User: I'm designing a minibinder against a viral structural protein from Betalipothrixvirus. The site is a run of helices whose exposed face is mostly greasy, with a few charged residues scattered among the oily ones. A binder has to bury that grease, yet still satisfy the charges. Here are the sequences.
Target: MAEAVAFLAGSSGGGIVSALEDIGNQILEWLRKMFMTIWRHIVGLFYRMIDYFMKDPVGFITMVGELIVFLA
Starting binder: SLPALLFKQIVRFLRKFLGSLAKIIKLLKKIAKALKSGKGGEAKALKLIAKIKKVRKDSEADAEKDEAQDKKDLAKEEAKEAAAANN

Here is the predicted structure of the unmutated complex.
């Protein structure tokens, strides 16, 4: 009925099973999106770290120290 | 510097992701309890499922907003480094 339309299932007990399956799929898609976002930033970081170290090794060590403090 | 900025952006994404994941886990536990409670438990579970969907939507919207701002911050930092580099 109205609840079935909202959750892609009927108003019966079958509605909750479909809703659980749907939320499981949505959580997996959310995980994929978030991991892909984080991965893109990590890859960018690795390339930038290499470039920065090659140009300013002393500055690189200082930056690492600042980041360690930031995490604490 | 660009690496420091990128690292801070990654940490922010991780912190927000873990916060949203914790909310989802708590809601999943409440769903399990609601389904065990008998009469009215299914209706409670459906309401809790809707809350998980909201957490997901808010998390994705926030990530999109953060990515847009991050692109601006990175472009500004890149321009600074390009100007500081050699001609």
């Amino acid at each position: 009925m109205a609840e079935a339309v909202a959750f892609l299932a009927g108003s019966s007990g079958g509605g909750i099973v479909s809703a659980l399956e749907d939320i499981g799929n949505q959580i997996l898609e959310w995980l994929r999106k978030m991991f892909m976002t984080i991965w893109r930033h990590i890859v960018g970081l690795f390339y930038r770290m290499i470039d920065y170290f090659m140009k300013d090794p002393v500055g690189f060590i200082t930056m690492v120290g600042e980041l360690i403090v930031f995490l604490a | 510097s660009l690496p420091a900025l990128l690292f801070k952006q990654i940490v922010r994404f991780l912190r927000k992701f873990l916060g949203s994941l914790a909310k989802i886990i708590k809601l999943l536990k409440k769903i399990a309890k609601a389904l065990k409670s008998g009469k009215g438990g299914e209706a409670k579970a459906l309401k809790l499922i809707a809350k998980i969907k909201k957490v997901r939507k808010d998390s994705e919207a926030d990530a999109e907003k953060d990515e847009a701002q991050d692109k601006k911050d990175l472009a500004k930092e890149e321009a600074k480094e390009a100007a500081a580099a050699n001609n």
How does the starting binder handle the problem?

Expert: With two helices. In the model, helix 1 lays Phe7, Ile10, Val11, Phe13 and Phe17 along target residues from Trp30 to Leu71. Helix 2 adds Ile49 and Ile52 against the target's Ile23, plus charged partners: binder Lys53 for target Asp22, and binder Glu67 for target Arg40. Everything here, structures and effects alike, is a computed prediction that no experiment has checked.

User: Take the starting binder as the parent. Pro3, early in helix 1, packs on target Arg48, Met49, Tyr52 and Met63. Arg56, in helix 2, hydrogen-bonds to Gln26 and packs on Trp30, but lies near the like-charged Lys33. Would the Pro3→Met + Arg56→His mutant bind the target less well than the parent?

Expert: Yes, much less well, by prediction, so the parent stays. The model can't place either new side chain reliably, so the contacts don't explain the drop, and the two mutations can't be told apart.

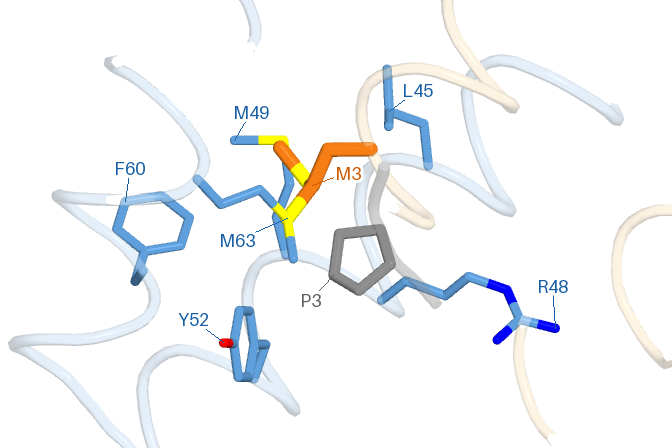
Pro3→Met on the binder, with target residues Arg48, Met49, Tyr52 and Met63; the old side chain is gray, the new one orange and the target blue. Here and below, any dashes link polar atoms that lie close in one sampled model; some don't hold up in repeat predictions, and the text doesn't count them.

User: Gln9, in helix 1, only grazes target His41. Would swapping the parent for the Gln9→Lys mutant improve the hit?

Expert: Yes, a large predicted improvement, and this mutant becomes the parent. Yet Lys9 makes no lasting contact with the target. Nearby, binder Phe13 leaves His41 for Met34 and Ile38, while Ile10 loses Ile42 and Ala63 loses Met34. Those shifts don't account for so large a gain.

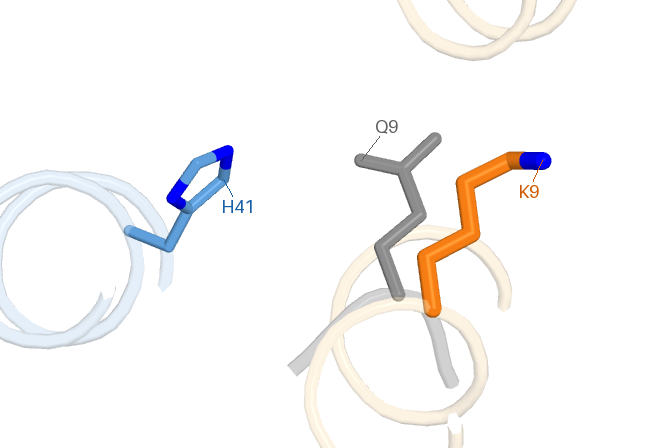
Gln9→Lys on the binder, near target His41.

User: Next is Leu6, in helix 1, which packs on target Leu45. Is Leu6→Glu likely to hurt the interaction?

Expert: No, the interaction probably stays about the same, so the parent is unchanged. Glu6 still lies against Leu45 and gains a salt bridge with target Arg48. The new charge pairing may make up for the lost greasy side chain.

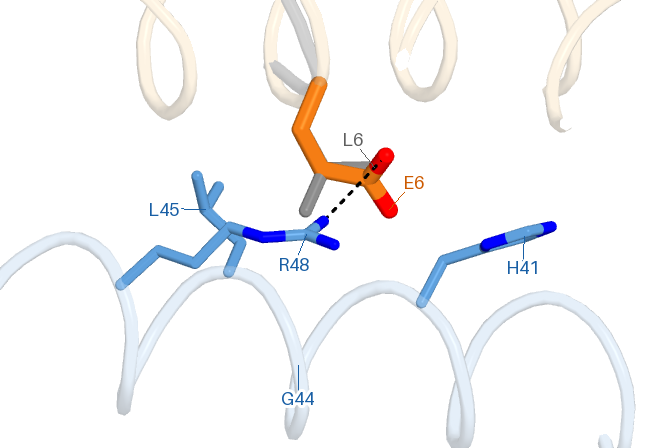
Leu6→Glu on the binder, beside target Leu45 and Arg48.

User: I need a binder at least as good as the parent. Ser1, in the loop before helix 1, brushes target Tyr52 and Met63. Lys53, in helix 2, has a salt bridge with Asp22 and packs on Ile23 and Gln26. Does the Ser1→Phe + Lys53→Gln mutant clear that bar?

Expert: No, it is predicted to fall far short, and the parent stays. Phe1 does pack on Tyr52 and Met63, but Gln53 has only slight contact with Ile23 and Gln26. Gln carries no charge to pair with Asp22, which may contribute, though the mutations aren't separated.

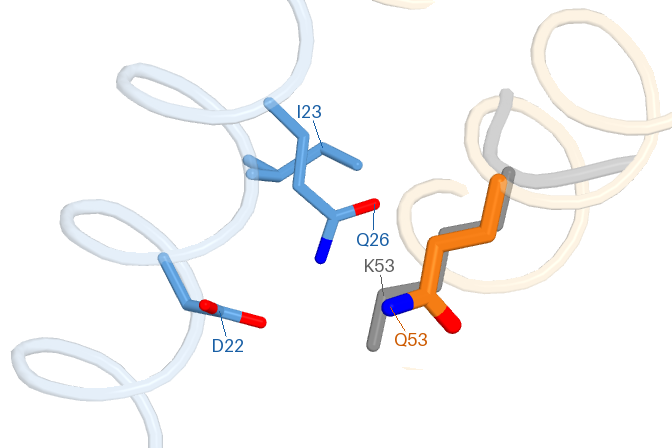
Lys53→Gln on the binder, with target residues Asp22, Ile23 and Gln26.

User: Back to Pro3, with its packing on target Arg48, Met49, Tyr52 and Met63, and now also Val11, which packs on Phe70 and Leu71. Would Pro3→Tyr + Val11→Ile bind less well than the parent?

Expert: Yes, less well, according to the model, so the parent holds. Tyr3 actually gains contacts: it adds Leu45 and Leu67, and its side chain hydrogen-bonds to the backbone of Arg48. But Ile11 loses Phe70 and merely grazes Leu71, and binder Leu2 and Ala4 lose their packing on Arg48 and Met63. The larger Tyr may be displacing its neighbors, but either mutation could be responsible.

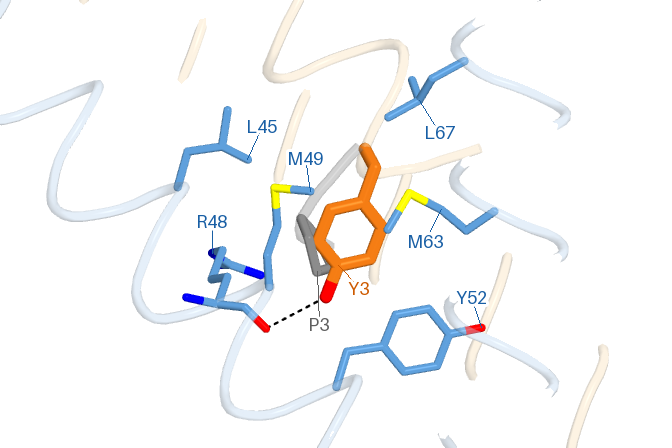
Pro3→Tyr on the binder, among target residues Arg48, Met49, Tyr52 and Met63.

User: Leu21, in helix 1, packs on target Trp30, and Ile52, in helix 2, packs on Ile23 and Ile27. Would swapping the parent for Leu21→Tyr + Ile52→Pro improve the hit?

Expert: No, it's a severe setback by prediction, and the parent remains. Tyr21 keeps Trp30, while Pro52 keeps Ile23 but loses Ile27. Proline fits poorly inside a helix, so it is the likelier culprit, though the pair was only modelled together.

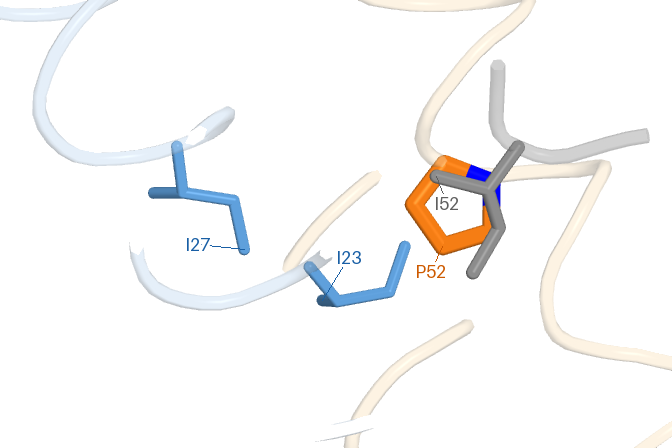
Ile52→Pro on the binder, facing target Ile23 and Ile27.

User: Leu14, in helix 1, packs on target Ile38. Asp70, in helix 2, has no lasting contact. Is Leu14→Ile + Asp70→Asn likely to hurt the interaction?

Expert: No, it should actually help, by the model's estimate, and this mutant is the new parent. Ile14 still packs on Ile38, and Asn70 just touches His41. Those small changes don't clearly explain the gain, and neither mutation can claim it alone.

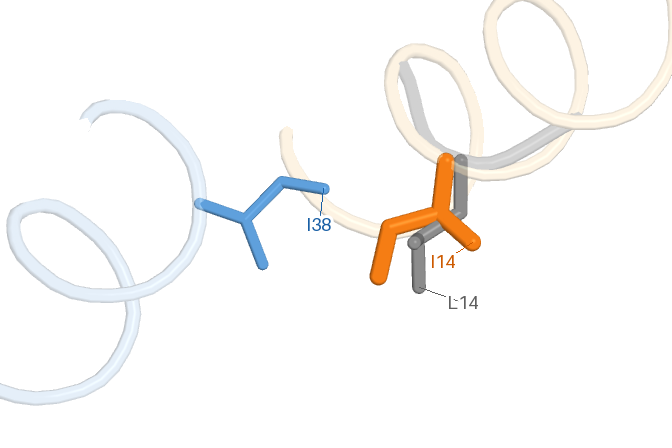
Leu14→Ile on the binder, against target Ile38.

User: Ile24, in helix 1, packs on target Ile27 and Trp30; Ile52 covers Ile23 and Ile27 from helix 2. Does Ile24→Val + Ile52→Leu at least match the parent?

Expert: Yes, it's predicted to match it, roughly, without replacing it. Val24 keeps Trp30 but loses Ile27, while Leu52 holds on to Ile23 and Ile27. All these side chains are greasy and similar in size, which probably explains the small effect.

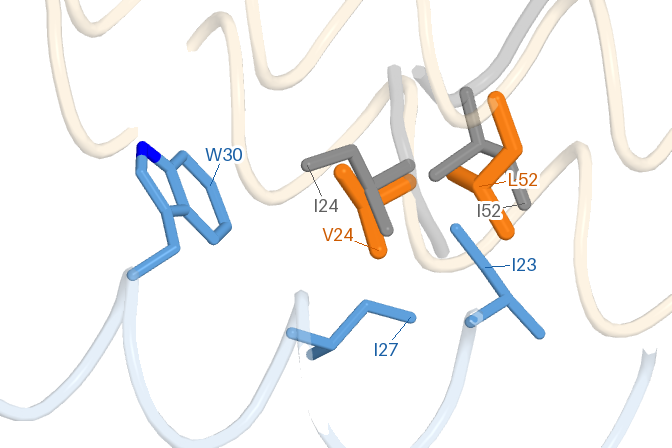
Ile24→Val and Ile52→Leu on the binder, with target residues Ile23, Ile27 and Trp30.

User: Does the new parent change the answer for Leu6, which still packs on target Leu45? Would Leu6→Glu bind less well now?

Expert: No, about as well, in the prediction, and the parent stays. Glu6 again packs on Leu45 and forms the salt bridge with Arg48, while binder Pro3 loses its contact with that arginine. As before, a charge pairing probably offsets the lost grease.

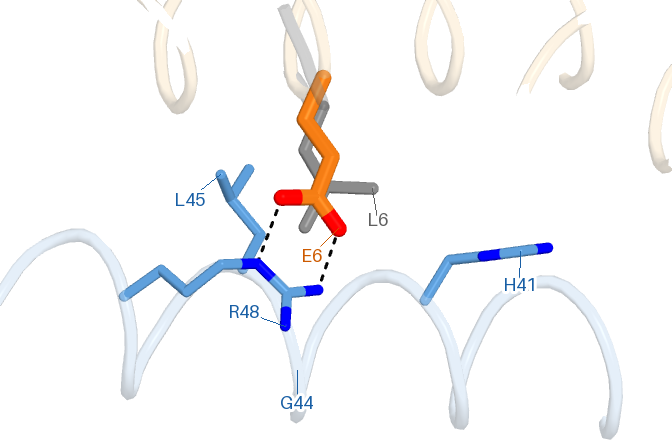
Leu6→Glu on the later parent, beside target Leu45 and Arg48.

User: Phe17, in the middle of helix 1, packs on target Trp30, Leu31 and Met34. Would swapping the parent for Phe17→Val be an improvement?

Expert: No, it looks like a lateral change, so the parent is kept. The smaller Val17 still reaches Trp30 and Met34 but loses Leu31, and binder Phe13 comes away from Met34. The remaining greasy contact may be enough here.

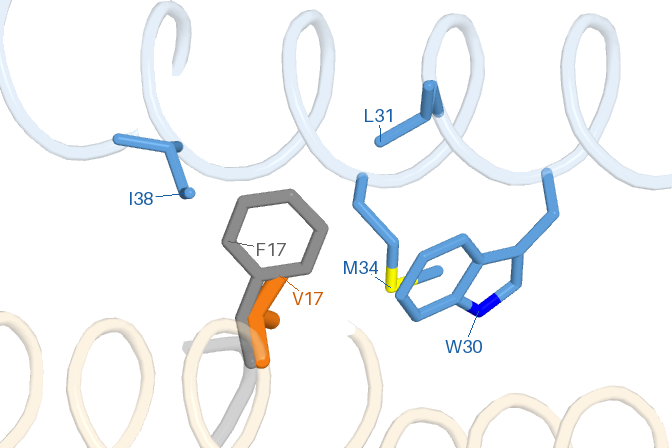
Phe17→Val on the binder, with target residues Trp30, Leu31 and Met34.

User: Ile10, in helix 1, packs on target His41, Ile42 and Leu45. Is Ile10→Thr likely to hurt?

Expert: No, the predicted interaction stays about the same, and so does the parent. That's surprising: Thr10 keeps only His41, and binder Glu67 loses its salt bridge with Arg40 and its hydrogen bond to His41. Binder Phe7 gains Met49, but the contacts don't really explain the even result.

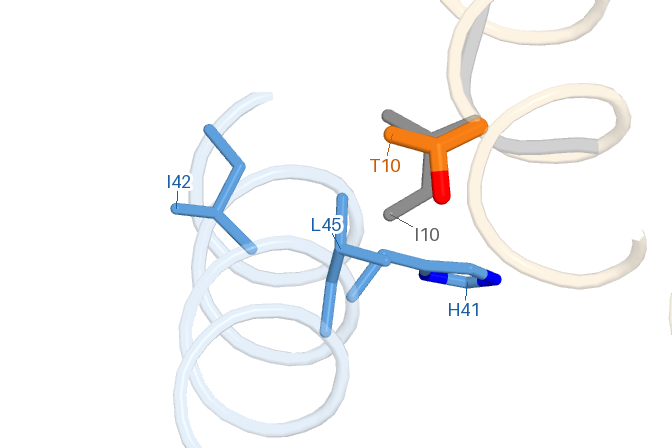
Ile10→Thr on the binder, near target His41, Ile42 and Leu45.

User: Phe7, in helix 1, packs on target Leu45, Leu67 and Leu71, and Arg15 grazes Phe70 and Leu71. Does Phe7→His + Arg15→His do at least as well as the parent?

Expert: No, it falls far short in the model, and the parent stands. His7 barely reaches Leu71, and His15 has no lasting contact. Binder Ala4 and Lys8 also lose their packing on Met63 and Phe70. Histidine is more polar than phenylalanine and probably suits this greasy pocket poorly, but the mutations came as a pair.

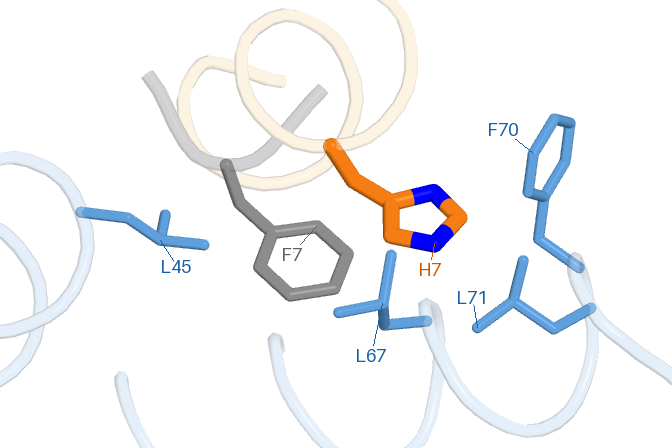
Phe7→His on the binder, among target residues Leu45, Leu67 and Leu71.

User: Now Pro3 again, on target Arg48, Met49, Tyr52 and Met63, together with Lys53, which pairs with Asp22 and packs on Ile23 and Gln26. Would Pro3→Gln + Lys53→Glu bind less well than the parent?

Expert: No, about as well, by prediction, leaving the parent in place. Gln3 keeps all of Pro3's contacts. Glu53 keeps Gln26 but gives up Ile23 and the salt bridge with Asp22, whose charge it shares. A loss might be expected there, and the contacts don't show what offsets it.

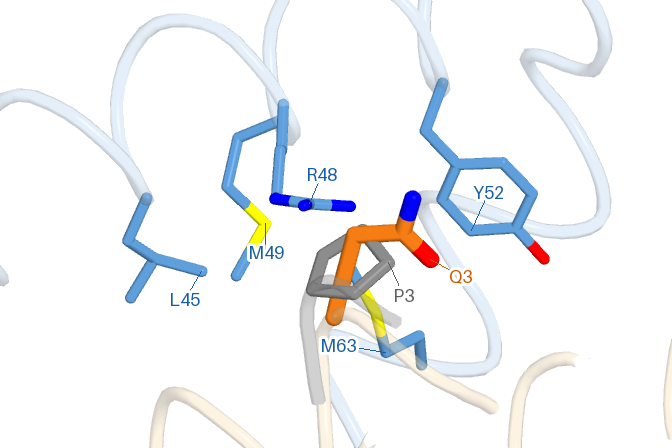
Pro3→Gln on the binder, with target residues Arg48, Met49, Tyr52 and Met63.

User: What about two tyrosines? Leu6 packs on target Leu45, and Phe13 on Met34, Thr37 and Ile38. Would swapping the parent for Leu6→Tyr + Phe13→Tyr improve the hit?

Expert: No, a setback is predicted, so the parent stays. Tyr6 gains a hydrogen bond to His41 and packs on Gly44 and Arg48 as well as Leu45, and Tyr13 keeps Phe13's contacts. However, binder Glu60 and Glu67 lose their salt bridges with Lys33 and Arg40, which may outweigh the gains. The mutations aren't separated.

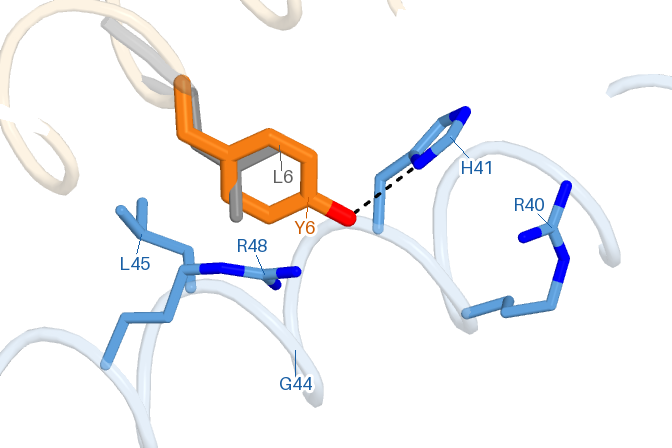
Leu6→Tyr on the binder, near target His41, Gly44, Leu45 and Arg48.

User: Let me isolate Ile24, which packs on target Ile27 and Trp30. Is Ile24→Val alone likely to hurt?

Expert: No, the interaction probably stays about the same, and the parent is unchanged. Val24 keeps both Ile27 and Trp30, as a slightly smaller greasy side chain plausibly can.

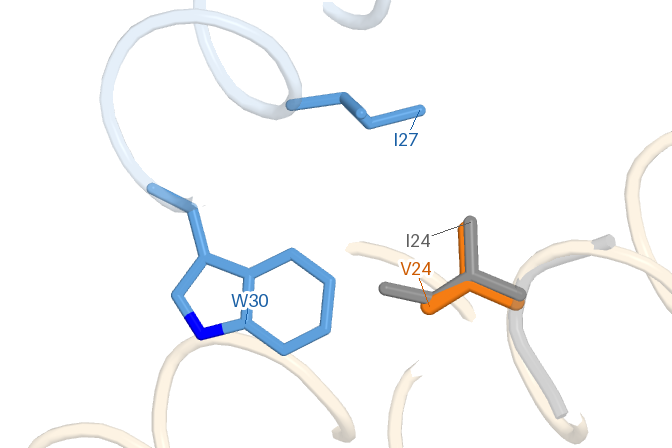
Ile24→Val on the binder, against target Ile27 and Trp30.

User: Leu2, at the start of helix 1, barely meets target Arg48, and Lys9 has no lasting contact. Does Leu2→Gln + Lys9→Phe clear the parent's bar?

Expert: Yes, and it's predicted to surpass it, so this mutant becomes the parent. Gln2 hydrogen-bonds to Arg48, and Phe9 packs on His41. Binder Leu6 also reaches His41 and Gly44, though Glu67 loses its hydrogen bond to His41. A polar partner for Arg48 and an aromatic one for His41 plausibly both help, but their shares are unknown.

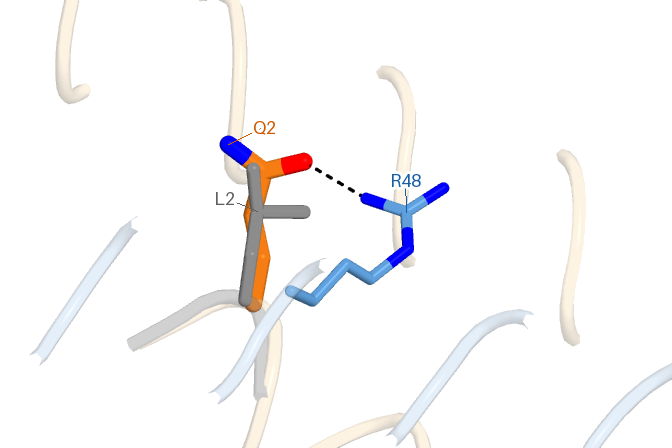
Leu2→Gln on the binder, beside target Arg48.

User: So which design ends up best?

Expert: That last mutant. Relative to the start it carries Leu2→Gln, Gln9→Phe, Leu14→Ile and Asp70→Asn, and it is predicted to bind far better.
Final binder: SQPALLFKFIVRFIRKFLGSLAKIIKLLKKIAKALKSGKGGEAKALKLIAKIKKVRKDSEADAEKDEAQNKKDLAKEEAKEAAAANN

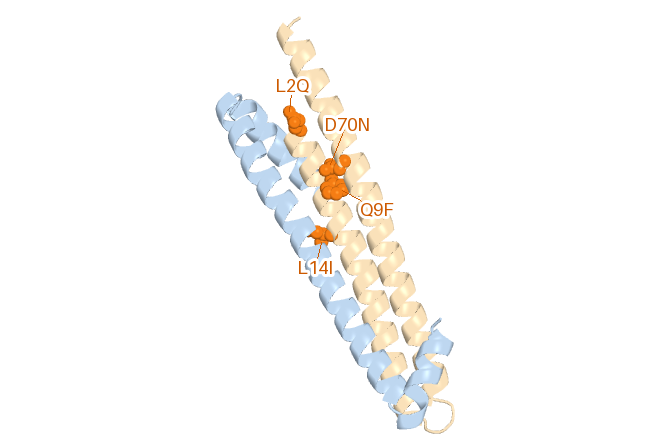
The whole final complex, with the target pale blue, the binder pale orange and the side chains that differ from the start shown as orange spheres.

User: What does this target want from a binder, then?

Expert: The predictions favor a greasy stripe along helix 1. Keep Phe at binder position 7, facing Leu45, Leu67 and Leu71; His there came with a large loss, though alongside a second mutation. Positions 10, 17 and 24 also face grease but look forgiving: Thr, Val and Val, respectively, are each roughly neutral.

Position 9 deserves attention. Lys beats Gln there on its own, and Phe, paired with Gln2, goes further by covering His41. Near Arg48, a polar Gln at position 2 looks useful, and position 6 accepts either Leu or Glu. At position 3, keep Pro or perhaps Gln; Met and Tyr appear only in mutants that lose ground, each with a partner mutation.

On helix 2, position 52 wants a greasy side chain such as Ile or Leu, and proline is best avoided. Lys53 pairs sensibly with Asp22, but the evidence is mixed: Gln appears in a much weaker mutant, Glu in a neutral one. Finally, extra contacts alone are a poor guide, since both mutants that bring in a contact-rich Tyr at position 3 or 6 are predicted to bind less well.